The starting design is an antibody Fv, a pair of heavy and light variable domains, modelled against a mostly helical site on the flagellar rod protein FlaI from Vibrio.

Starting design: VH: EVQLVQSGAEVKKPGSSVKVSCKASGYTFTSGYIHWVRQAPGQGLEWIGEIFPVLDTANYNQKFKDRATLTVDKSTSTAYMELSSLRSEDTAVYYCARSVLRGEGRHAFDIWGQGTLVTVSS VL: DIQMTQSPSSVSASVGDRVTITCKASQGNYKKLAWYQQKPGKSPKLLIYAANNLDSGVPSRFSDSGSGTDFTLTISSLQPEDFATYFCQQKYNGLYTFGGGTKVEIK

Target sequence: MHLRSEFEQLLDVFCEVNHNMSDCLIQEEIDTEEITSLVDTREQLLQKLLQLISQNGQLASLDKWQNAIEETQAIAGLMQEKTNQIGLSLRKYQHGKRSVQQYRKFI

Predicted structure:
Amino acid sequence: MHLRSEFEQLLDVFCEVNHNMSDCLIQEEIDTEEITSLVDTREQLLQKLLQLISQNGQLASLDKWQNAIEETQAIAGLMQEKTNQIGLSLRKYQHGKRSVQQYRKFI
Amino acid sequence: EVQLVQSGAEVKKPGSSVKVSCKASGYTFTSGYIHWVRQAPGQGLEWIGEIFPVLDTANYNQKFKDRATLTVDKSTSTAYMELSSLRSEDTAVYYCARSVLRGEGRHAFDIWGQGTLVTVSS
Amino acid sequence: DIQMTQSPSSVSASVGDRVTITCKASQGNYKKLAWYQQKPGKSPKLLIYAANNLDSGVPSRFSDSGSGTDFTLTISSLQPEDFATYFCQQKYNGLYTFGGGTKVEIK
Repeated sequence: MHLRSEFEQLLDVFCEVNHNMSDCLIQEEIDTEEITSLVDTREQLLQKLLQLISQNGQLASLDKWQNAIEETQAIAGLMQEKTNQIGLSLRKYQHGKRSVQQYRKFI
Repeated sequence: EVQLVQSGAEVKKPGSSVKVSCKASGYTFTSGYIHWVRQAPGQGLEWIGEIFPVLDTANYNQKFKDRATLTVDKSTSTAYMELSSLRSEDTAVYYCARSVLRGEGRHAFDIWGQGTLVTVSS
Repeated sequence: DIQMTQSPSSVSASVGDRVTITCKASQGNYKKLAWYQQKPGKSPKLLIYAANNLDSGVPSRFSDSGSGTDFTLTISSLQPEDFATYFCQQKYNGLYTFGGGTKVEIK
């Protein structure tokens, strides 16, 4: 079916992004740019998947969908655990951006 | 098996545009990225940009952002690169290339098209 | 912007020689580095990615190494089919950058 085929293709990519996020989060030094990009990509994929489910609710009953959501929840837990590391790096990054913006206001 | 097949060579005048196609086969088109890279005669490789077919989203090298447009047609598994306001220094072989989504290899280009020569001359 | 400086620009060598090519980046990550082989009139071919992972079918005489922003490709015993141009490449801050290339020629 056209709708189910599109859902499964998107879901395959969603699952691969989850795996990449897990691999990134278990590293000694977390690549904050990579994880930020993966989060954004996953959010876009999720919105498309939810749109398809709104058209055919039976898609949410697929085992692969339910397994993917369980993995997403596990990754959210891992991200919460690592947030101090990510937050410290992001705070340094945000501080540098504010300094650059202050100079750009005067140019 | 896995292939990227590009459109044929083009000869263009300065100020015009070119649109190069890249048809994918042997894999699920939405399972990876398509990159565009050019190589001027006797020169190295220069990344133009990437497109993610499943989301239809593109990222560009700043150098090309104002002139390059990357698109896809998922129904034909084909990627396109359009370059406008052509100059003689745009004469190059233009390649499409795939990167996969999984693992550490996702930042490398594992399959390349055969290349499309674009010649810009008066 | 990220600069990739590849050296030497060419090397003349004999079959059986050990060939070493270096790539230096202004910013970089060895885990996001790749090496490509390109023969005249042909498309580039992936050799190595992500810290010494050989692509499928690449002979074991190819290897790379990296420390900080200095990366090295080694061909331990040059074969007739290895005469080609070699490029390093990395992804950093969303940008893909190639080195200028190293042509390996028959002496």

All structures and outcomes here are computed, not measured, with each effect drawn from a comparison of predicted interfaces. Binder residues carry H: for the heavy chain or L: for the light chain, and target residues have no prefix. Numbering is sequential along each chain.

The design sits on two kinds of surface. On a largely nonpolar patch, H:F52 of CDR-H2 rests against V13, H:V54 against L10 and V13, and H:L55 against Q44, L45 and K48. H:L101 of CDR-H3 also meets V13 and makes a backbone hydrogen bond to N20. On an acidic patch, H:R106 forms a salt bridge and H:H107 a hydrogen bond with E34, L:K32 forms salt bridges with D31 and E34, and L:N93 makes a backbone hydrogen bond to E33.

Each mutant is made from the running best, initially the starting design, and compared with it.

## Mutant 1: L:N93D

Consider L:N93D, in CDR-L3. Is it predicted to raise, lower or preserve binding to the target?

Result: It lowers predicted binding, and the starting design stays. Aspartate keeps the backbone hydrogen bond that asparagine makes to E33, and neighbouring L:G94 gains its own. However, the substitution puts a negative charge close to that glutamate. Since the old and new side chains are similar in shape, repulsion is the likely cost.

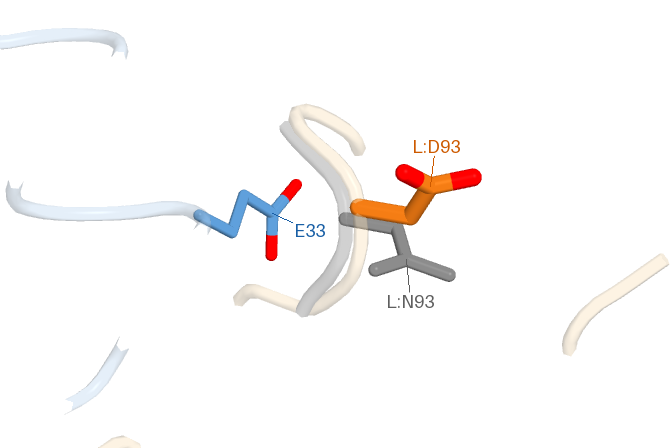
L:N93D beside target E33, with the old side chain in gray, the new one in orange and the target in blue. These views use one predicted model apiece and draw its polar contacts as dashes; some don't hold up in repeat predictions, and the text doesn't count them.

## Mutant 2: H:V54W/L:K32N

Compared with the running best, does H:V54W/L:K32N have improved predicted binding?

Result: No, predicted binding declines sharply, and the pair is dropped. Beforehand, H:V54 lies against L10 and V13, while L:K32 in CDR-L1 pairs with D31 and E34. The mutant cannot be placed reliably on the target, so its contacts are unknown. Tryptophan may be too bulky, and asparagine cannot form salt bridges, but this mutant does not separate the two effects.

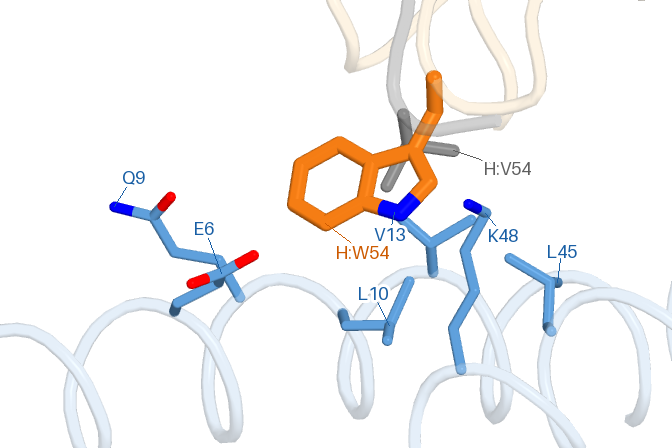
H:V54W with target residues including L10, V13 and L45.

## Mutant 3: L:G94K

Would swapping the running best for the L:G94K mutant improve modelled binding?

Result: Yes, a predicted improvement, and L:G94K is carried forward. Glycine at this CDR-L3 position only grazes E33, whereas lysine makes a backbone hydrogen bond to it. No salt bridge appears. Lysine may help by steadying the loop in a suitable shape while bringing positive charge near an acidic surface.

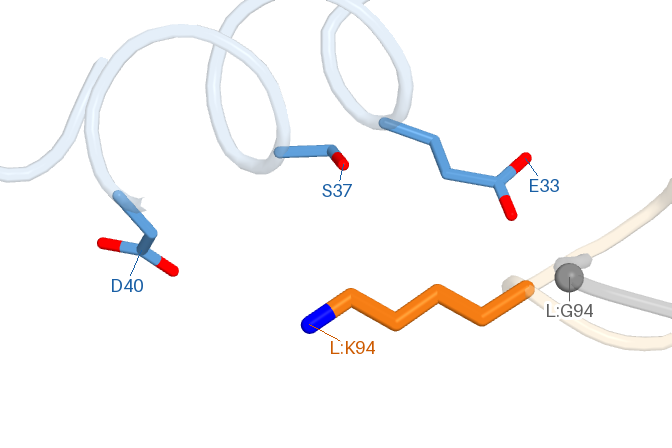
L:G94K with target E33, S37 and D40.

## Mutant 4: H:V54M/L:N93Y

Is H:V54M/L:N93Y expected to bind better than the running best?

Result: No, it is a predicted step backward, and neither substitution is kept. Methionine retains valine's contacts with L10 and V13 and also reaches Q9. Tyrosine keeps the backbone hydrogen bond to E33 and leans against that residue, while H:R106 settles against N20. These added contacts do not explain the decline, and either larger side chain could be responsible.

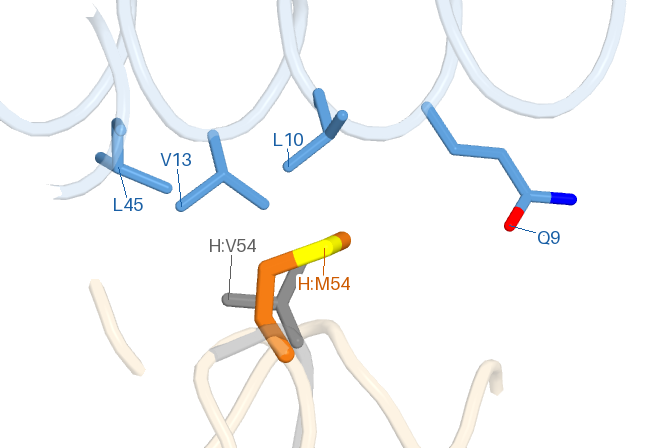
H:V54M with target Q9, L10, V13 and L45.

## Mutant 5: H:V54K

What is the predicted effect of H:V54K on binding?

Result: Negative, and strongly so. Valine stays. Its snug contact with L10 and V13 gives way to a complex with no dependable arrangement. This time position H:54 changes alone, so the loss belongs to it. A long, charged side chain is probably costly to bury against nonpolar residues, where it must give up its surrounding water.

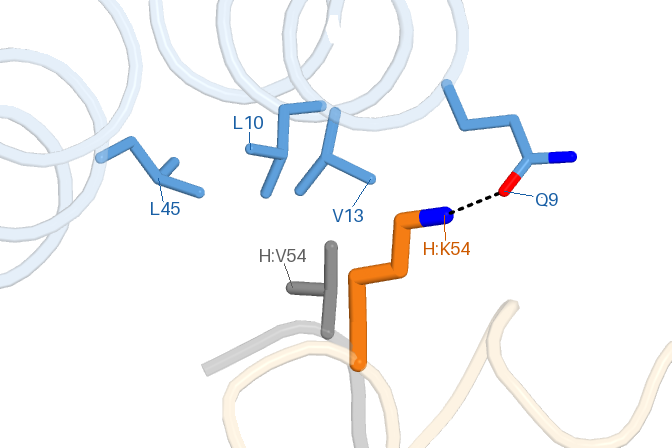
H:V54K with target Q9, L10, V13 and L45.

## Mutant 6: H:F52L/L:N93R

What is your estimate: does H:F52L/L:N93R improve, impair or maintain binding?

Result: It likely maintains binding, by prediction, and the running best is unchanged. H:F52 lies against both V13 and T41 in the running best, but the smaller leucine only brushes T41. Arginine keeps the backbone hydrogen bond to E33 and adds close contact there, without a salt bridge. Elsewhere, H:V54 reaches Q9 and H:R106 reaches N20. The substitutions may each matter little, or they may offset one another.

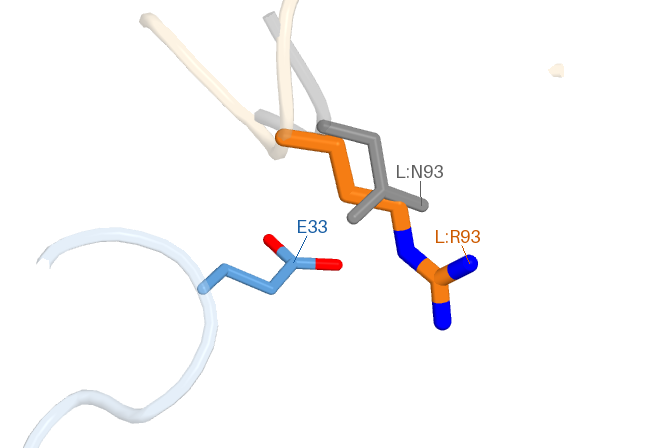
L:N93R beside target E33.

## Mutant 7: L:N29S

Consider L:N29S, in CDR-L1. Does it raise, lower or preserve computed binding?

Result: It preserves computed binding and is not adopted. Asparagine makes only glancing contact with D31, in a target loop, and serine makes no lasting contact. The salt bridge from L:K32 to E34 also disappears. Neither interaction seems essential in this setting.

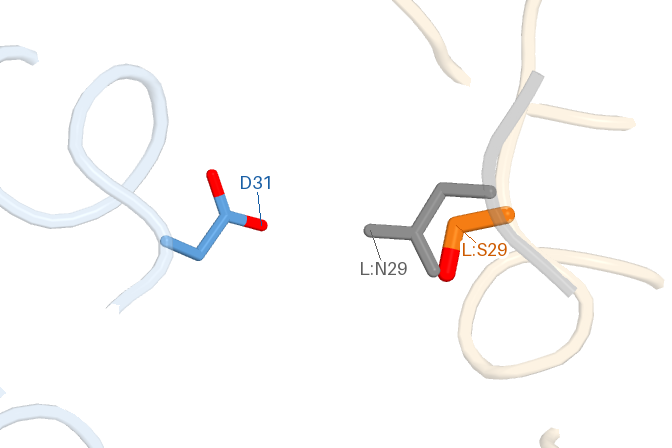
L:N29S beside target D31.

## Mutant 8: L:Y92F

Set against the running best, does the L:Y92F version show improved binding in the prediction?

Result: No, predicted binding is on a par, so tyrosine stays. Either aromatic residue at this CDR-L3 position just skims E33. They differ only in tyrosine's hydroxyl group, which therefore appears to contribute little to the interface.

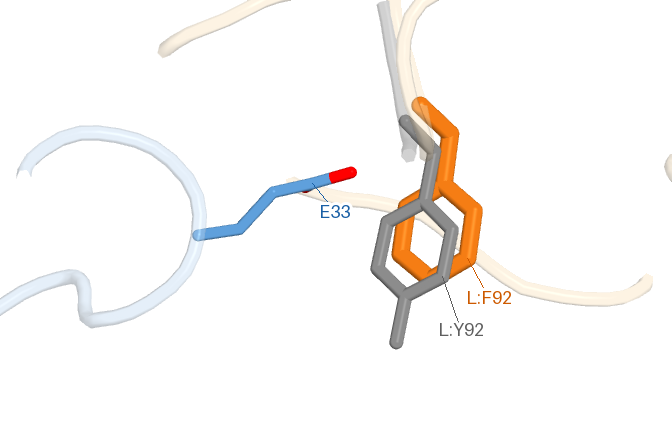
L:Y92F beside target E33.

## Mutant 9: L:K32Y

Would replacing the running best with L:K32Y give a better predicted binder?

Result: No, it is predicted to be a lateral change, and lysine is retained. The salt bridges from L:K32 to D31 and E34 are replaced by a tyrosine lying against E34. Meanwhile, L:K91 forms a salt bridge with E34 and H:R106 gains contact with N20. These new interactions plausibly compensate, with a second lysine taking over part of the charge pairing.

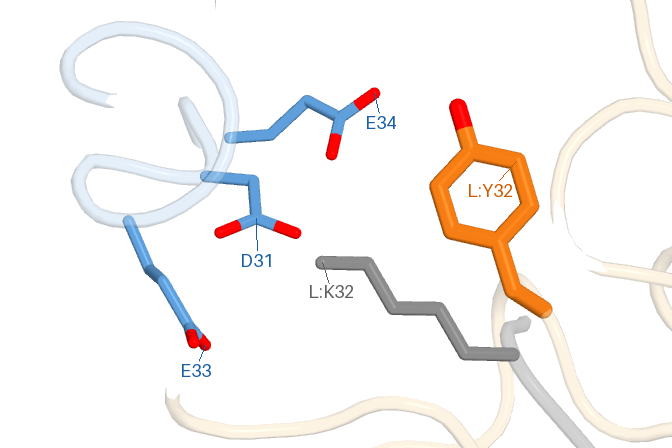
L:K32Y with target D31, E33 and E34.

## Mutant 10: L:K94M

Is L:K94M an improvement over the running best in modelled binding?

Result: No, modelled binding takes a step backward, and L:K94 stays. Methionine nestles against E33 and S37 but lacks the backbone hydrogen bond to E33 seen with lysine. It is similarly long and flexible but uncharged, which suggests that lysine's advantage comes from its charge or the backbone contact it supports, more than from filling space.

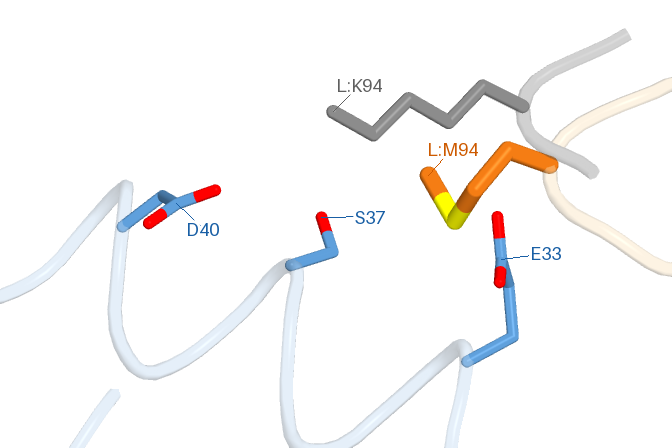
L:K94M with target E33, S37 and D40.

## Mutant 11: H:R106T

What is the effect of H:R106T on computed binding?

Result: Negative, so arginine remains. Its long side chain reaches from CDR-H3 to form a salt bridge with E34, whereas short, neutral threonine has no consistent contact with the target. L:K32 also loses its salt bridge to D31. The arginine may both attract the acidic patch and help hold other residues in position against it.

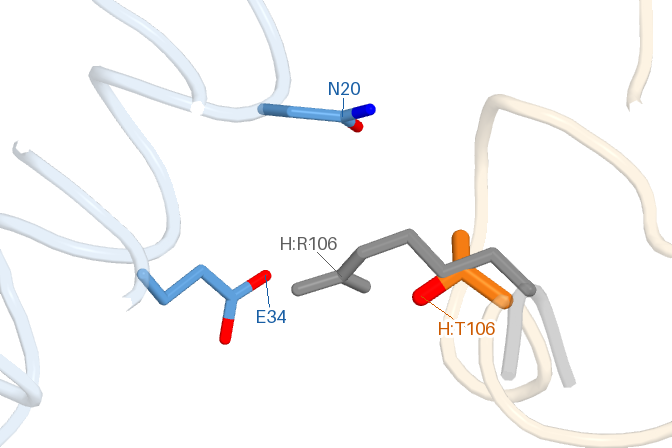
H:R106T with target N20 and E34.

## Mutant 12: H:L55F

Would you estimate that H:L55F improves, impairs or maintains binding?

Result: It likely impairs binding, by a large predicted margin, and leucine is kept. H:L55 fits against Q44, L45 and K48 along a target helix, but with phenylalanine no trustworthy placement of the binder emerges. Both side chains are hydrophobic, so the likely problem is shape: a broad, rigid ring may not fit where branched leucine does.

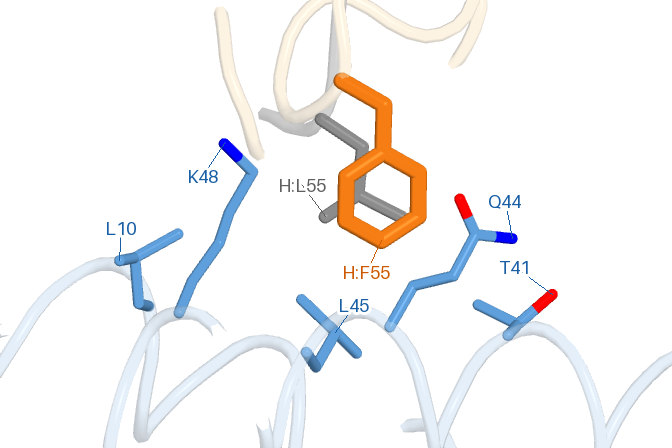
H:L55F with target L10, T41, Q44, L45 and K48.

## Mutant 13: H:Y33T/H:F52L

Consider H:Y33T/H:F52L. Is the pair expected to raise, lower or preserve binding?

Result: It raises predicted binding, and both substitutions join the running best. Position H:33, in CDR-H1, has no stable target contact as either tyrosine or threonine. Leucine at H:52 again exchanges phenylalanine's contacts with V13 and T41 for a light touch on T41. The gains appear in CDR-H3, where H:G103 makes a backbone hydrogen bond to N20 and H:R106 rests against the same residue.

The smaller side chains may give CDR-H3 room to settle. Neither is tested alone, however, and mutant 6 pairs H:F52L with a different substitution, so the credit stays with the pair.

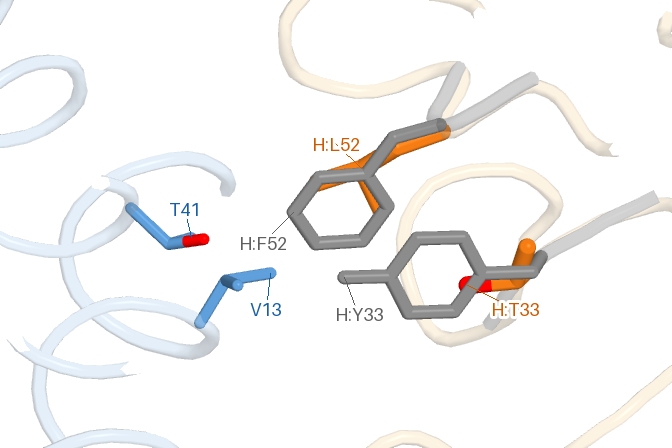
H:Y33T/H:F52L with target V13 and T41.

## Mutant 14: L:K94G/L:L95V

Compared with the running best, has predicted binding improved in L:K94G/L:L95V?

Result: No, predicted binding has declined, and the pair is set aside. Returning to glycine reduces the backbone hydrogen bond with E33 to a marginal contact. Neither leucine nor valine at L:95 engages the target consistently. Mutants 3 and 10 point to the loss of lysine as the likely cause, although L:L95V may contribute.

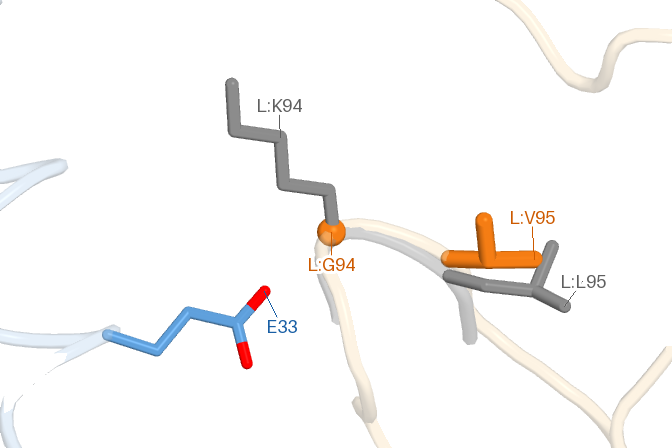
L:K94G/L:L95V beside target E33.

## Mutant 15: H:G105K

Would exchanging the running best for H:G105K improve expected binding?

Result: Yes, a predicted improvement, and it becomes the running best. Neither glycine nor lysine at this CDR-H3 position holds a contact with the target. Hydrogen bonds from H:H107 to E34 and from L:N29 to D31 are even lost, so the contacts do not explain the gain. Longer-range attraction to the target's acidic residues is one possibility, and a less flexible loop is another.

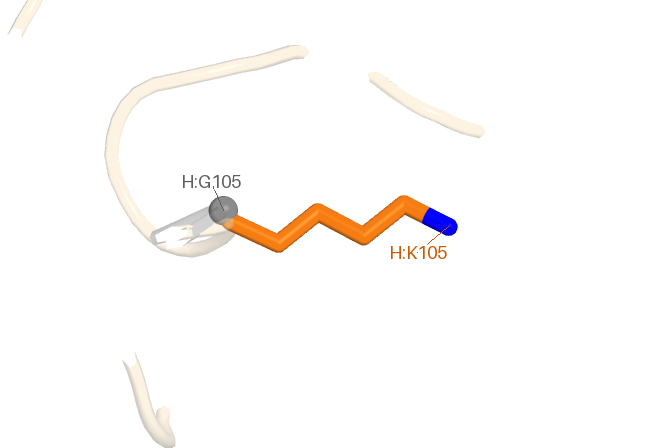
H:G105K, with no target residue close enough to be drawn.

## The final design

The best design overall is mutant 15, which carries H:Y33T/H:F52L/H:G105K/L:G94K. Its predicted binding is far better than that of the starting design, and its interface is modelled with confidence.

Final design: VH: EVQLVQSGAEVKKPGSSVKVSCKASGYTFTSGTIHWVRQAPGQGLEWIGEILPVLDTANYNQKFKDRATLTVDKSTSTAYMELSSLRSEDTAVYYCARSVLRGEKRHAFDIWGQGTLVTVSS VL: DIQMTQSPSSVSASVGDRVTITCKASQGNYKKLAWYQQKPGKSPKLLIYAANNLDSGVPSRFSDSGSGTDFTLTISSLQPEDFATYFCQQKYNKLYTFGGGTKVEIK

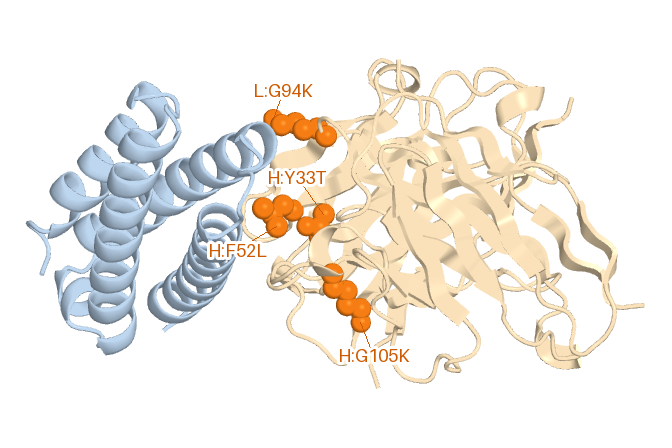
The whole final complex, with the target in pale blue, the binder in pale orange and the side chains that differ from the start as orange spheres.

## What this target wants from a binder

On the nonpolar patch, the predictions favor compact, branched hydrophobic side chains: H:V54 against L10 and V13, and H:L55 against Q44, L45 and K48. Every large setback involves one of these positions. Lysine at H:54 and phenylalanine at H:55 are each damaging alone, while tryptophan and methionine at H:54 are suspect but appear only in paired substitutions.

CDR-H3 carries much of the remaining interface. H:L101 meets V13, H:L101 and H:G103 make backbone hydrogen bonds to N20, and H:R102 forms a salt bridge with E16 and a hydrogen bond with target H19. H:T30 of CDR-H1 adds contact with Q9. These positions are not varied, so their preferences are unknown. The smaller H:T33 and H:L52 are favored as a pair.

Around D31, E33 and E34, the predictions favor positive side chains, especially H:R106 paired with E34. Lysine is also preferred at L:94 and H:105, although neither is among the final design's main contacts. Charge is not required everywhere: L:K32 forms salt bridges with D31 and E34, yet tyrosine serves about as well, and conservative changes at L:29 and L:92 are tolerated. To preserve predicted binding, avoid aspartate at L:93 next to E33, keep H:R106 and L:K94, and do not add bulk or charge at H:54 and H:55.